User: The target is a DUF3224 domain-containing protein from Alteromonas: MKKIVGEFDVELNPVEPTFMADDDNTVNRMTISKTYKGELSASGKGEMLSVVTPVQGSAGYVAMEIIKGSVEGKTGAFVVQHSGIMGPSGEALNIPIIPNSGSGELSGIVGSMQIKVNNGKHYYELEYGLQEPD
The starting nanobody is: QVQLQESGGGLVQAGGSLRLSCKASGIDVRLSVMTWYRQAPGKERELVALISPVGRTRTVDSVKGRFTISRDNVQNTVYLEMNNLKPEDTAVYYCNARDLKDMPAYWGQGTQVTVSS

Co-folded model of the target and the binder:
Amino acid sequence: MKKIVGEFDVELNPVEPTFMADDDNTVNRMTISKTYKGELSASGKGEMLSVVTPVQGSAGYVAMEIIKGSVEGKTGAFVVQHSGIMGPSGEALNIPIIPNSGSGELSGIVGSMQIKVNNGKHYYELEYGLQEPD
Amino acid sequence: QVQLQESGGGLVQAGGSLRLSCKASGIDVRLSVMTWYRQAPGKERELVALISPVGRTRTVDSVKGRFTISRDNVQNTVYLEMNNLKPEDTAVYYCNARDLKDMPAYWGQGTQVTVSS
Repeated sequence: MKKIVGEFDVELNPVEPTFMADDDNTVNRMTISKTYKGELSASGKGEMLSVVTPVQGSAGYVAMEIIKGSVEGKTGAFVVQHSGIMGPSGEALNIPIIPNSGSGELSGIVGSMQIKVNNGKHYYELEYGLQEPD
Repeated sequence: QVQLQESGGGLVQAGGSLRLSCKASGIDVRLSVMTWYRQAPGKERELVALISPVGRTRTVDSVKGRFTISRDNVQNTVYLEMNNLKPEDTAVYYCNARDLKDMPAYWGQGTQVTVSS
């Protein structure tokens, strides 16, 4: 498994969610558009569905994101799934590559991504390998 | 580096009106769930109104029809229009932001609203 790091830009646009809570929880839906820079040189497109609770620091989201471009010079696409839970005791964020979602030179890609935010800038860490599909 | 600054509080007679403002910097109110809370002395902080990124609003029953939350995405500011004020509306009013881009929450420092009978 290799680890590559870099920056990305992200643009979100709100869209109407298809359901609502009857309480103080809020359901939110957004489109995702990302530009990954560096050794992952790619675009990301997807959607996020989230719930924000009335308790400070408590929220959750899921997202699907298609990433298309190059990974260390290998060209193709792959899909990641986001699952995030934020609470008073901490955060759990998982962004695995969906198995068998790789195409082109990225066929057989496996791994996961981490995201960090520092001073308004967004950073990725992609840990990946290439496997033969089962 | 994120800052929420409330303004517009003060002393007003019952039946009067006030408009609170919450100017945000370091976050985008368009991409946030923006909420007004209030806390009266000796009481727990309570939700008053919220506005979602798509502009849907919710107000609590005790102020429904009297208070209206709104948002100006260009000025990056959220408002609470408070009409027909009652002495029981006396509280410190707080602006809260849940930034959906990265999911942190931020609070303003509050503005005092005092309604005399």
Where do they meet?

Reply: On target strands bearing L12, T26, M30, V52 and M86, and on neighboring loops that include E16, D24 and Q56. The binder uses all three CDRs and some framework, numbered here sequentially along its chain. Every structure and binding outcome is a computer prediction, not a measurement.

User: For the first step, tell me what L to V at position 100 and K to R at position 101 do to affinity.

Reply: They lower predicted affinity, so the start remains the running best. In CDR3, V100 keeps leucine's contacts with target N28 and M30 and adds V52. R101 trades target V10 and H122 for M48, and binder D102 loses its hydrogen bond to H122. Loosening that edge may be the cost.

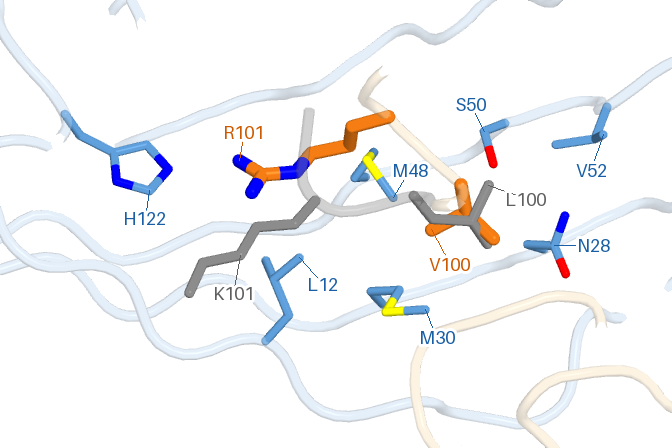
L to V at position 100 and K to R at position 101 near target L12, M30 and H122, with old side chains gray, new ones orange and target residues blue. Only one of the repeated predictions is pictured each time, with dashes for its possible hydrogen bonds; the text goes by what most predictions agree on, which may be fewer bonds.

User: Is the variant with L to V at position 50 and R to Q at position 58 a stronger binder?

Reply: No, it is predicted to bind about as well, and is set aside. In CDR2, the shorter V50 nearly loses target T26, while Q58 gains a hydrogen bond to the target's D23 backbone. The changes may offset each other.

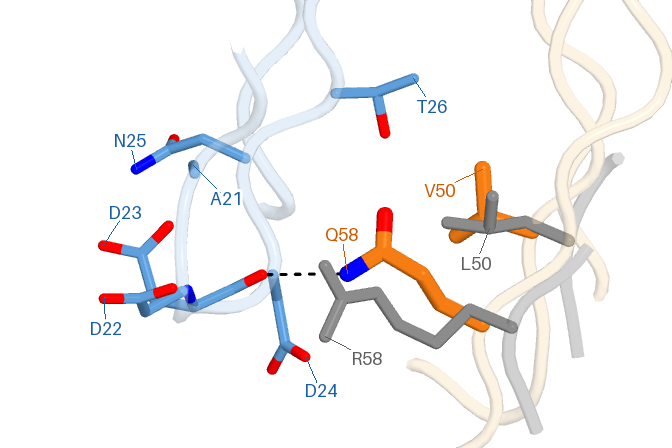
R to Q at position 58 and L to V at position 50 beside target D23 and T26.

User: True or false: D to E at position 28 with A to D at position 105 would boost affinity.

Reply: True, predicted affinity goes up, making this the running best. CDR1 position 28 has no lasting target contact either way. In CDR3, D105 rests against target Q56, which alanine only grazes. That polar contact may help, though neither substitution is tested alone.

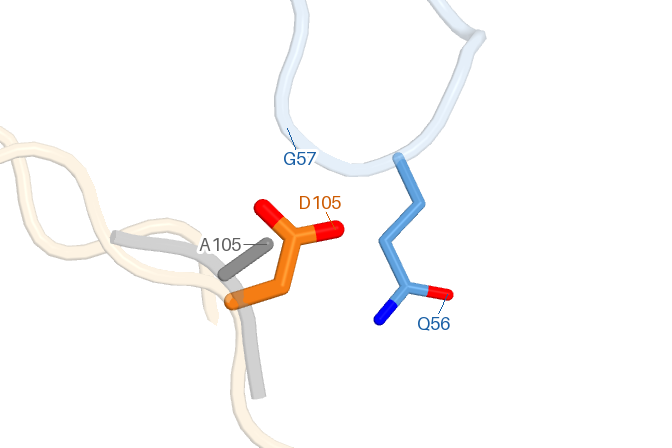
A to D at position 105 beside target Q56 and G57.

User: What do S to T at position 52 and L to S at position 100 do to binding?

Reply: They weaken it in the model, and are dropped. T52 in CDR2 gains contact with target T26, but S100 gives up leucine's packing against target N28 and M30. A small polar side chain probably covers the methionine poorly.

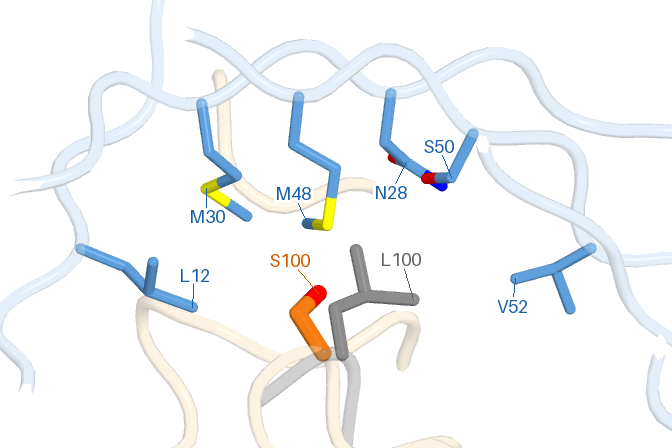
L to S at position 100 facing target N28 and M30.

User: Are R to K at position 58 and K to R at position 101 likely to strengthen binding?

Reply: No, they probably weaken it, so neither stays. In the running best, binder R58 hydrogen-bonds to the target's D23 backbone, whereas K58 only brushes that loop. R101 keeps lysine's contacts with target V10 and L12. Charge is conserved, so shape and hydrogen bonding may be what matter.

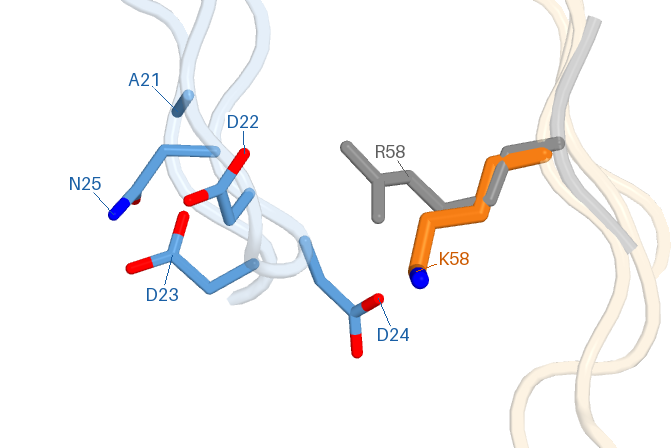
R to K at position 58 beside target D23 and D24.

User: Tell me what V to L at position 54 and M to F at position 103 do to affinity.

Reply: They leave predicted affinity about level, and the running best stands. L54 in CDR2 lies along target P14, V15 and E16, as valine does. F103 in CDR3 reaches beyond target M86 to neighbors including M48, V52 and Y61. The ring appears to fit, but its wider contact brings no evident gain.

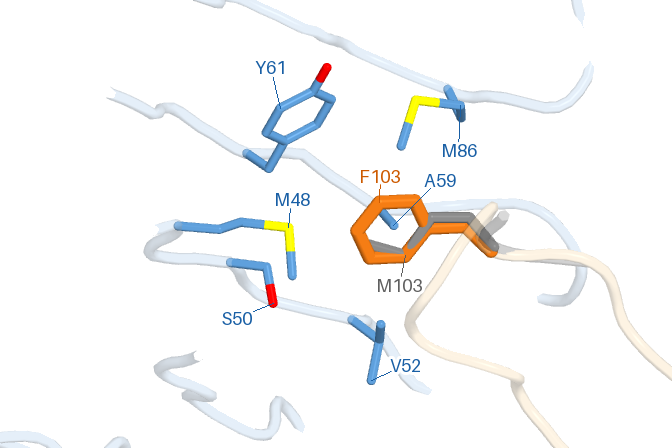
M to F at position 103 among target M48, V52, Y61 and M86.

User: Is the variant with L to A at position 100 and D to R at position 102 stronger?

Reply: No, it is predicted to be far weaker, and is discarded. A100 loses target N28 and M30, while R102 loses aspartate's hydrogen bond to target H122 and hardly reaches V117. Removing nonpolar bulk and reversing a charge plausibly undo two CDR3 anchors together.

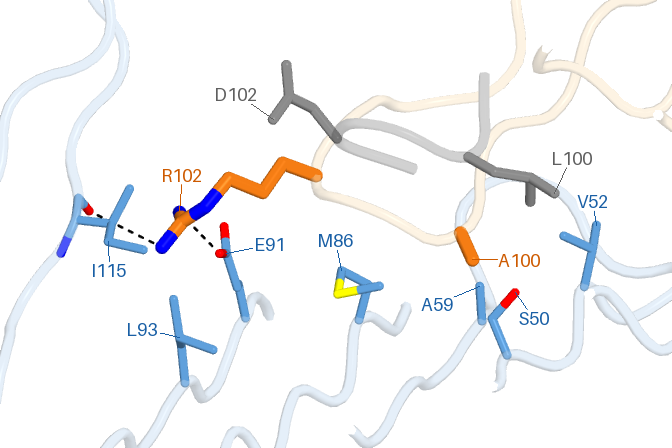
L to A at position 100 and D to R at position 102 near target V52 and M86, with the old binder laid onto the new pose.

User: True or false: L to M at position 50 with P to E at position 53 would boost affinity.

Reply: False; predicted affinity falls sharply, and the pair is rejected. The variant has no reliable pose, so its contacts are unknown. In the running best, L50 meets target T26, and P53 sits on target P14 and M30. Glutamate could put a charge on that nonpolar patch while removing proline's rigidity from CDR2.

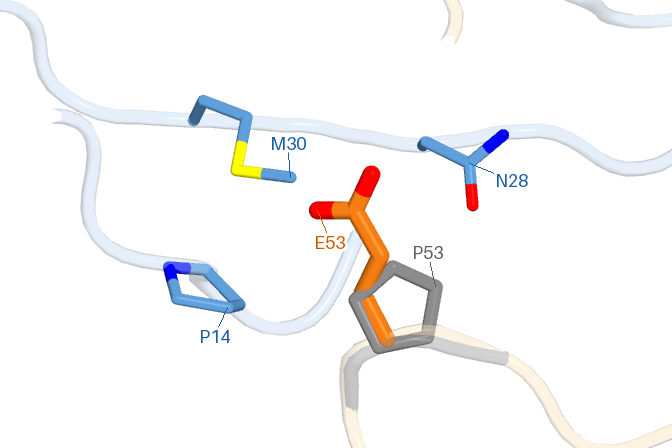
P to E at position 53 near target P14 and M30, with the variant laid onto the earlier pose.

User: What do S to K at position 52 and D to S at position 105 do to binding?

Reply: They weaken predicted binding, so the running best holds. K52 gains a hydrogen bond to the target's V27 backbone, but S105 slips off target Q56, and binder R30 loses its bond to target N13. A long, charged lysine may be awkward here, though the contacts don't settle the cause.

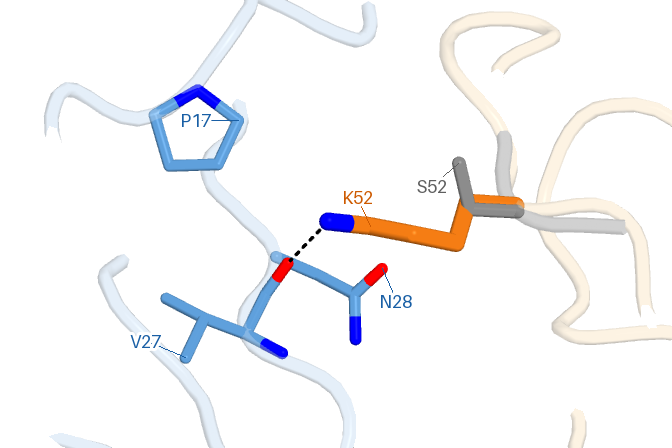
S to K at position 52 near target V27 and N28.

User: Are V to K at position 54 and M to I at position 103 likely to strengthen binding?

Reply: No, they probably weaken it greatly, and both go. No trustworthy pose emerges. Lysine replaces a compact nonpolar contact along target P14 to E16, and isoleucine, branching near the backbone, may not reach target M86 as methionine does. Either could be responsible.

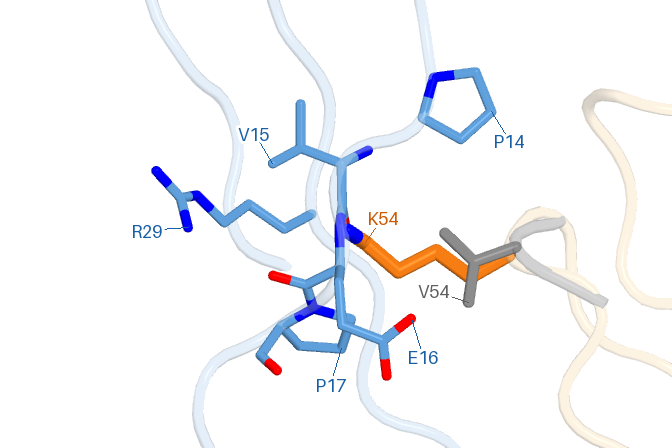
V to K at position 54 near target P14 and E16, with the variant laid onto the earlier pose.

User: Tell me what R to T at position 30 and R to N at position 58 do to affinity.

Reply: They lower predicted affinity steeply, and are not kept. T30 in CDR1 lacks arginine's hydrogen bond to target N13. N58 bonds to target D24 in place of the D23 backbone, and the whole pose shifts. Losing two long, positive side chains may unsettle the binder on this acidic target.

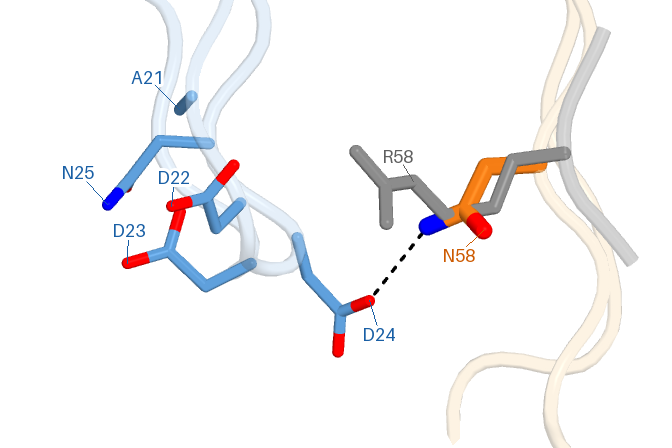
R to N at position 58 beside target D23 and D24.

User: Is the variant with R to L at position 98 and L to F at position 100 stronger?

Reply: No, it is far weaker in the model, and is dropped. In CDR3, L98 keeps target V52 but loses arginine's backbone bonds to target T53 and S58. F100 touches more of the target, yet binder L31 loses target L12 and M30. The ring may crowd CDR1 out.

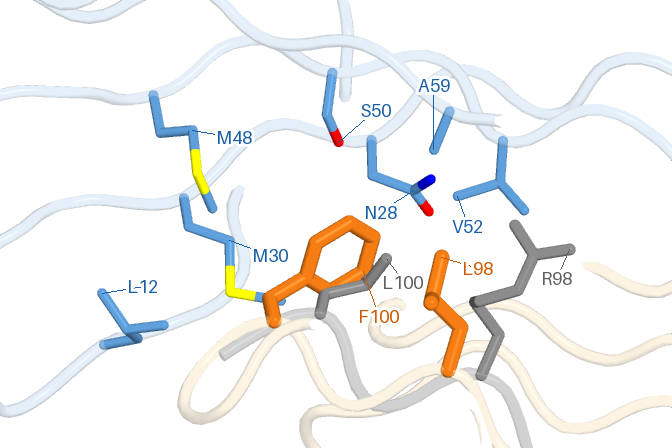
L to F at position 100 and R to L at position 98 near target M30 and V52.

User: True or false: R to H at position 56 with K to I at position 101 would boost affinity.

Reply: False; predicted affinity stays level, and the running best is unchanged. H56 in CDR2 replaces a salt bridge to target E16 with a hydrogen bond, still touching M20. I101 keeps target L12 but loses V10. Neither positive charge appears essential.

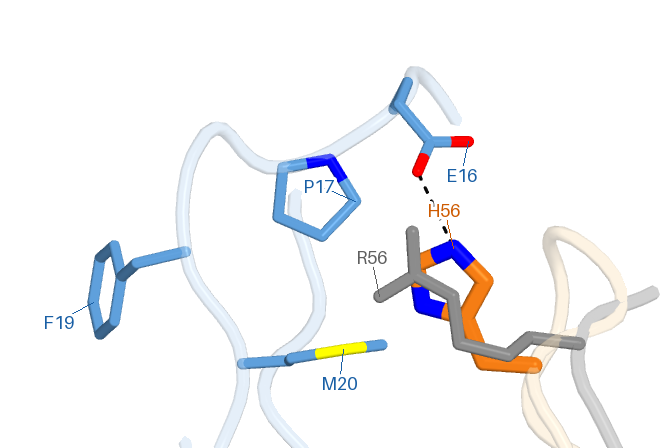
R to H at position 56 near target E16 and M20.

User: What do S to T at position 52 and P to K at position 104 do to binding?

Reply: They strengthen predicted binding, giving a new running best. Serine only skims target N28, whereas T52, with its extra methyl, packs against target T26. In CDR3, K104 just reaches target E91, where proline has no steady contact, perhaps adding some charge attraction. T52 also appears in the weaker fourth step, which suggests that S100 is the liability there.

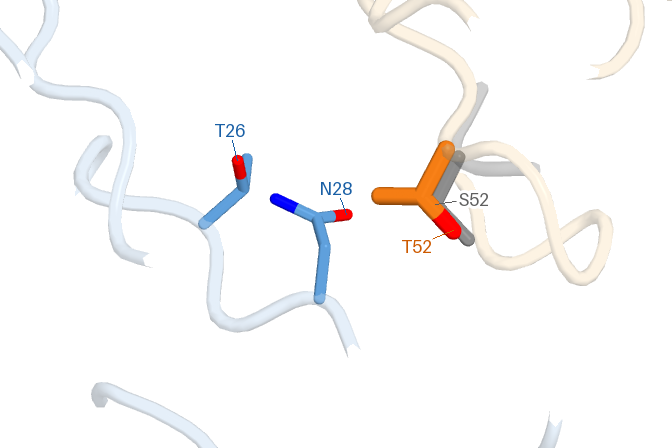
S to T at position 52 beside target T26 and N28.

User: Are V to W at position 54 and R to I at position 98 likely to strengthen binding?

Reply: No, they probably weaken it, so neither carries forward. W54 leaves target P14 and V15 for P17 and a bond to the V27 backbone. I98 keeps target V52 but loses arginine's backbone bonds, and binder M103 comes off target M86. The indole may be too bulky for valine's seat.

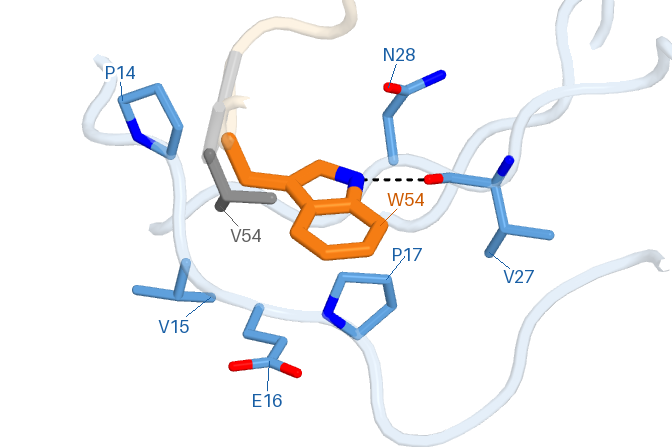
V to W at position 54 near target P14, P17 and V27.

User: Tell me what R to Y at position 98 and D to S at position 105 do to affinity.

Reply: They raise predicted affinity, and this becomes the running best. Y98 gives up backbone bonds to target T53, V55 and S58, but lies against V52, G57 and A59. S105 loses aspartate's contact with target Q56 and its bond to G57. A flat ring on those small residues may more than repay the lost bonds, though tyrosine is not tested alone.

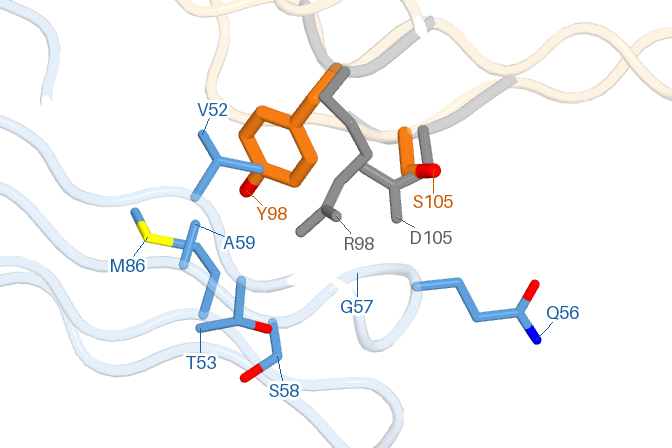
R to Y at position 98 and D to S at position 105 near target V52, G57 and A59.

User: Is the variant with K to L at position 101 and D to Y at position 102 stronger?

Reply: No, it is predicted to be far weaker, and is discarded. L101 keeps target V10 and L12 and adds I115. Y102 retains the hydrogen bond to target H122 and spreads along I115 to V117. These contacts don't explain the drop.

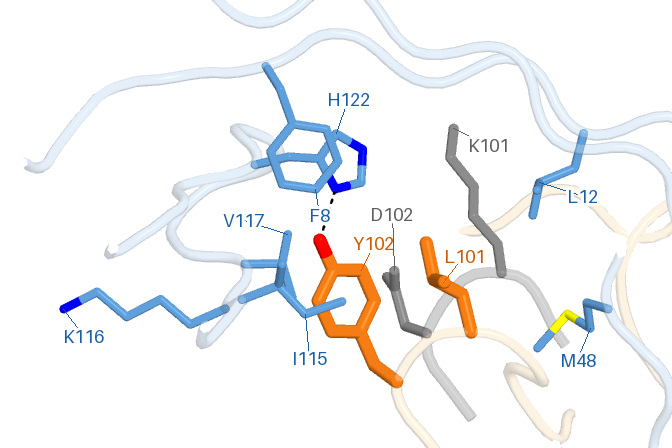
D to Y at position 102 and K to L at position 101 near target L12, V117 and H122.

User: Which design is best overall?

Reply: The one from the sixteenth step, predicted to bind far better than the start, with a confidently modelled interface. Its new residues are E28, T52, Y98, K104 and S105.

Its sequence is: QVQLQESGGGLVQAGGSLRLSCKASGIEVRLSVMTWYRQAPGKERELVALITPVGRTRTVDSVKGRFTISRDNVQNTVYLEMNNLKPEDTAVYYCNAYDLKDMKSYWGQGTQVTVSS

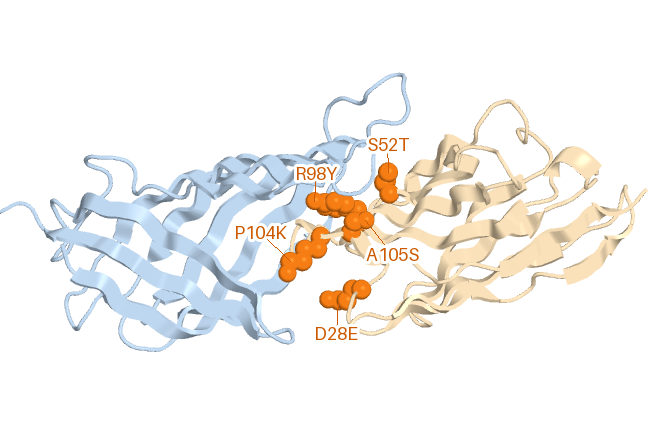
The final complex, target pale blue and binder pale orange, with side chains that differ from the start as orange spheres.

User: What does this target want from a binder?

Reply: The predictions favor a closely fitted nonpolar center: binder L31, P53 and L100 around target M30, valine or leucine at 54 along P14, and methionine or phenylalanine at 103 on M86. They also favor T52 against target T26 and an aromatic Y98 over target V52, G57 and A59.

Around that center, they favor polar partners: binder R30 by target L12 and N13, R58 on the acidic D22 to D24 loop, arginine or histidine at 56 for target E16, and D102 for target H122. Framework Y37 and W107 hold the target's P54 to Q56 loop.

Substitutions come in pairs, so individual effects remain inferences. Still, the predictions argue against replacing binder L100 or D102, putting charge at 52 to 54, placing tryptophan at 54, or using leucine or isoleucine at 98. Extra contacts alone do not reliably improve predicted binding.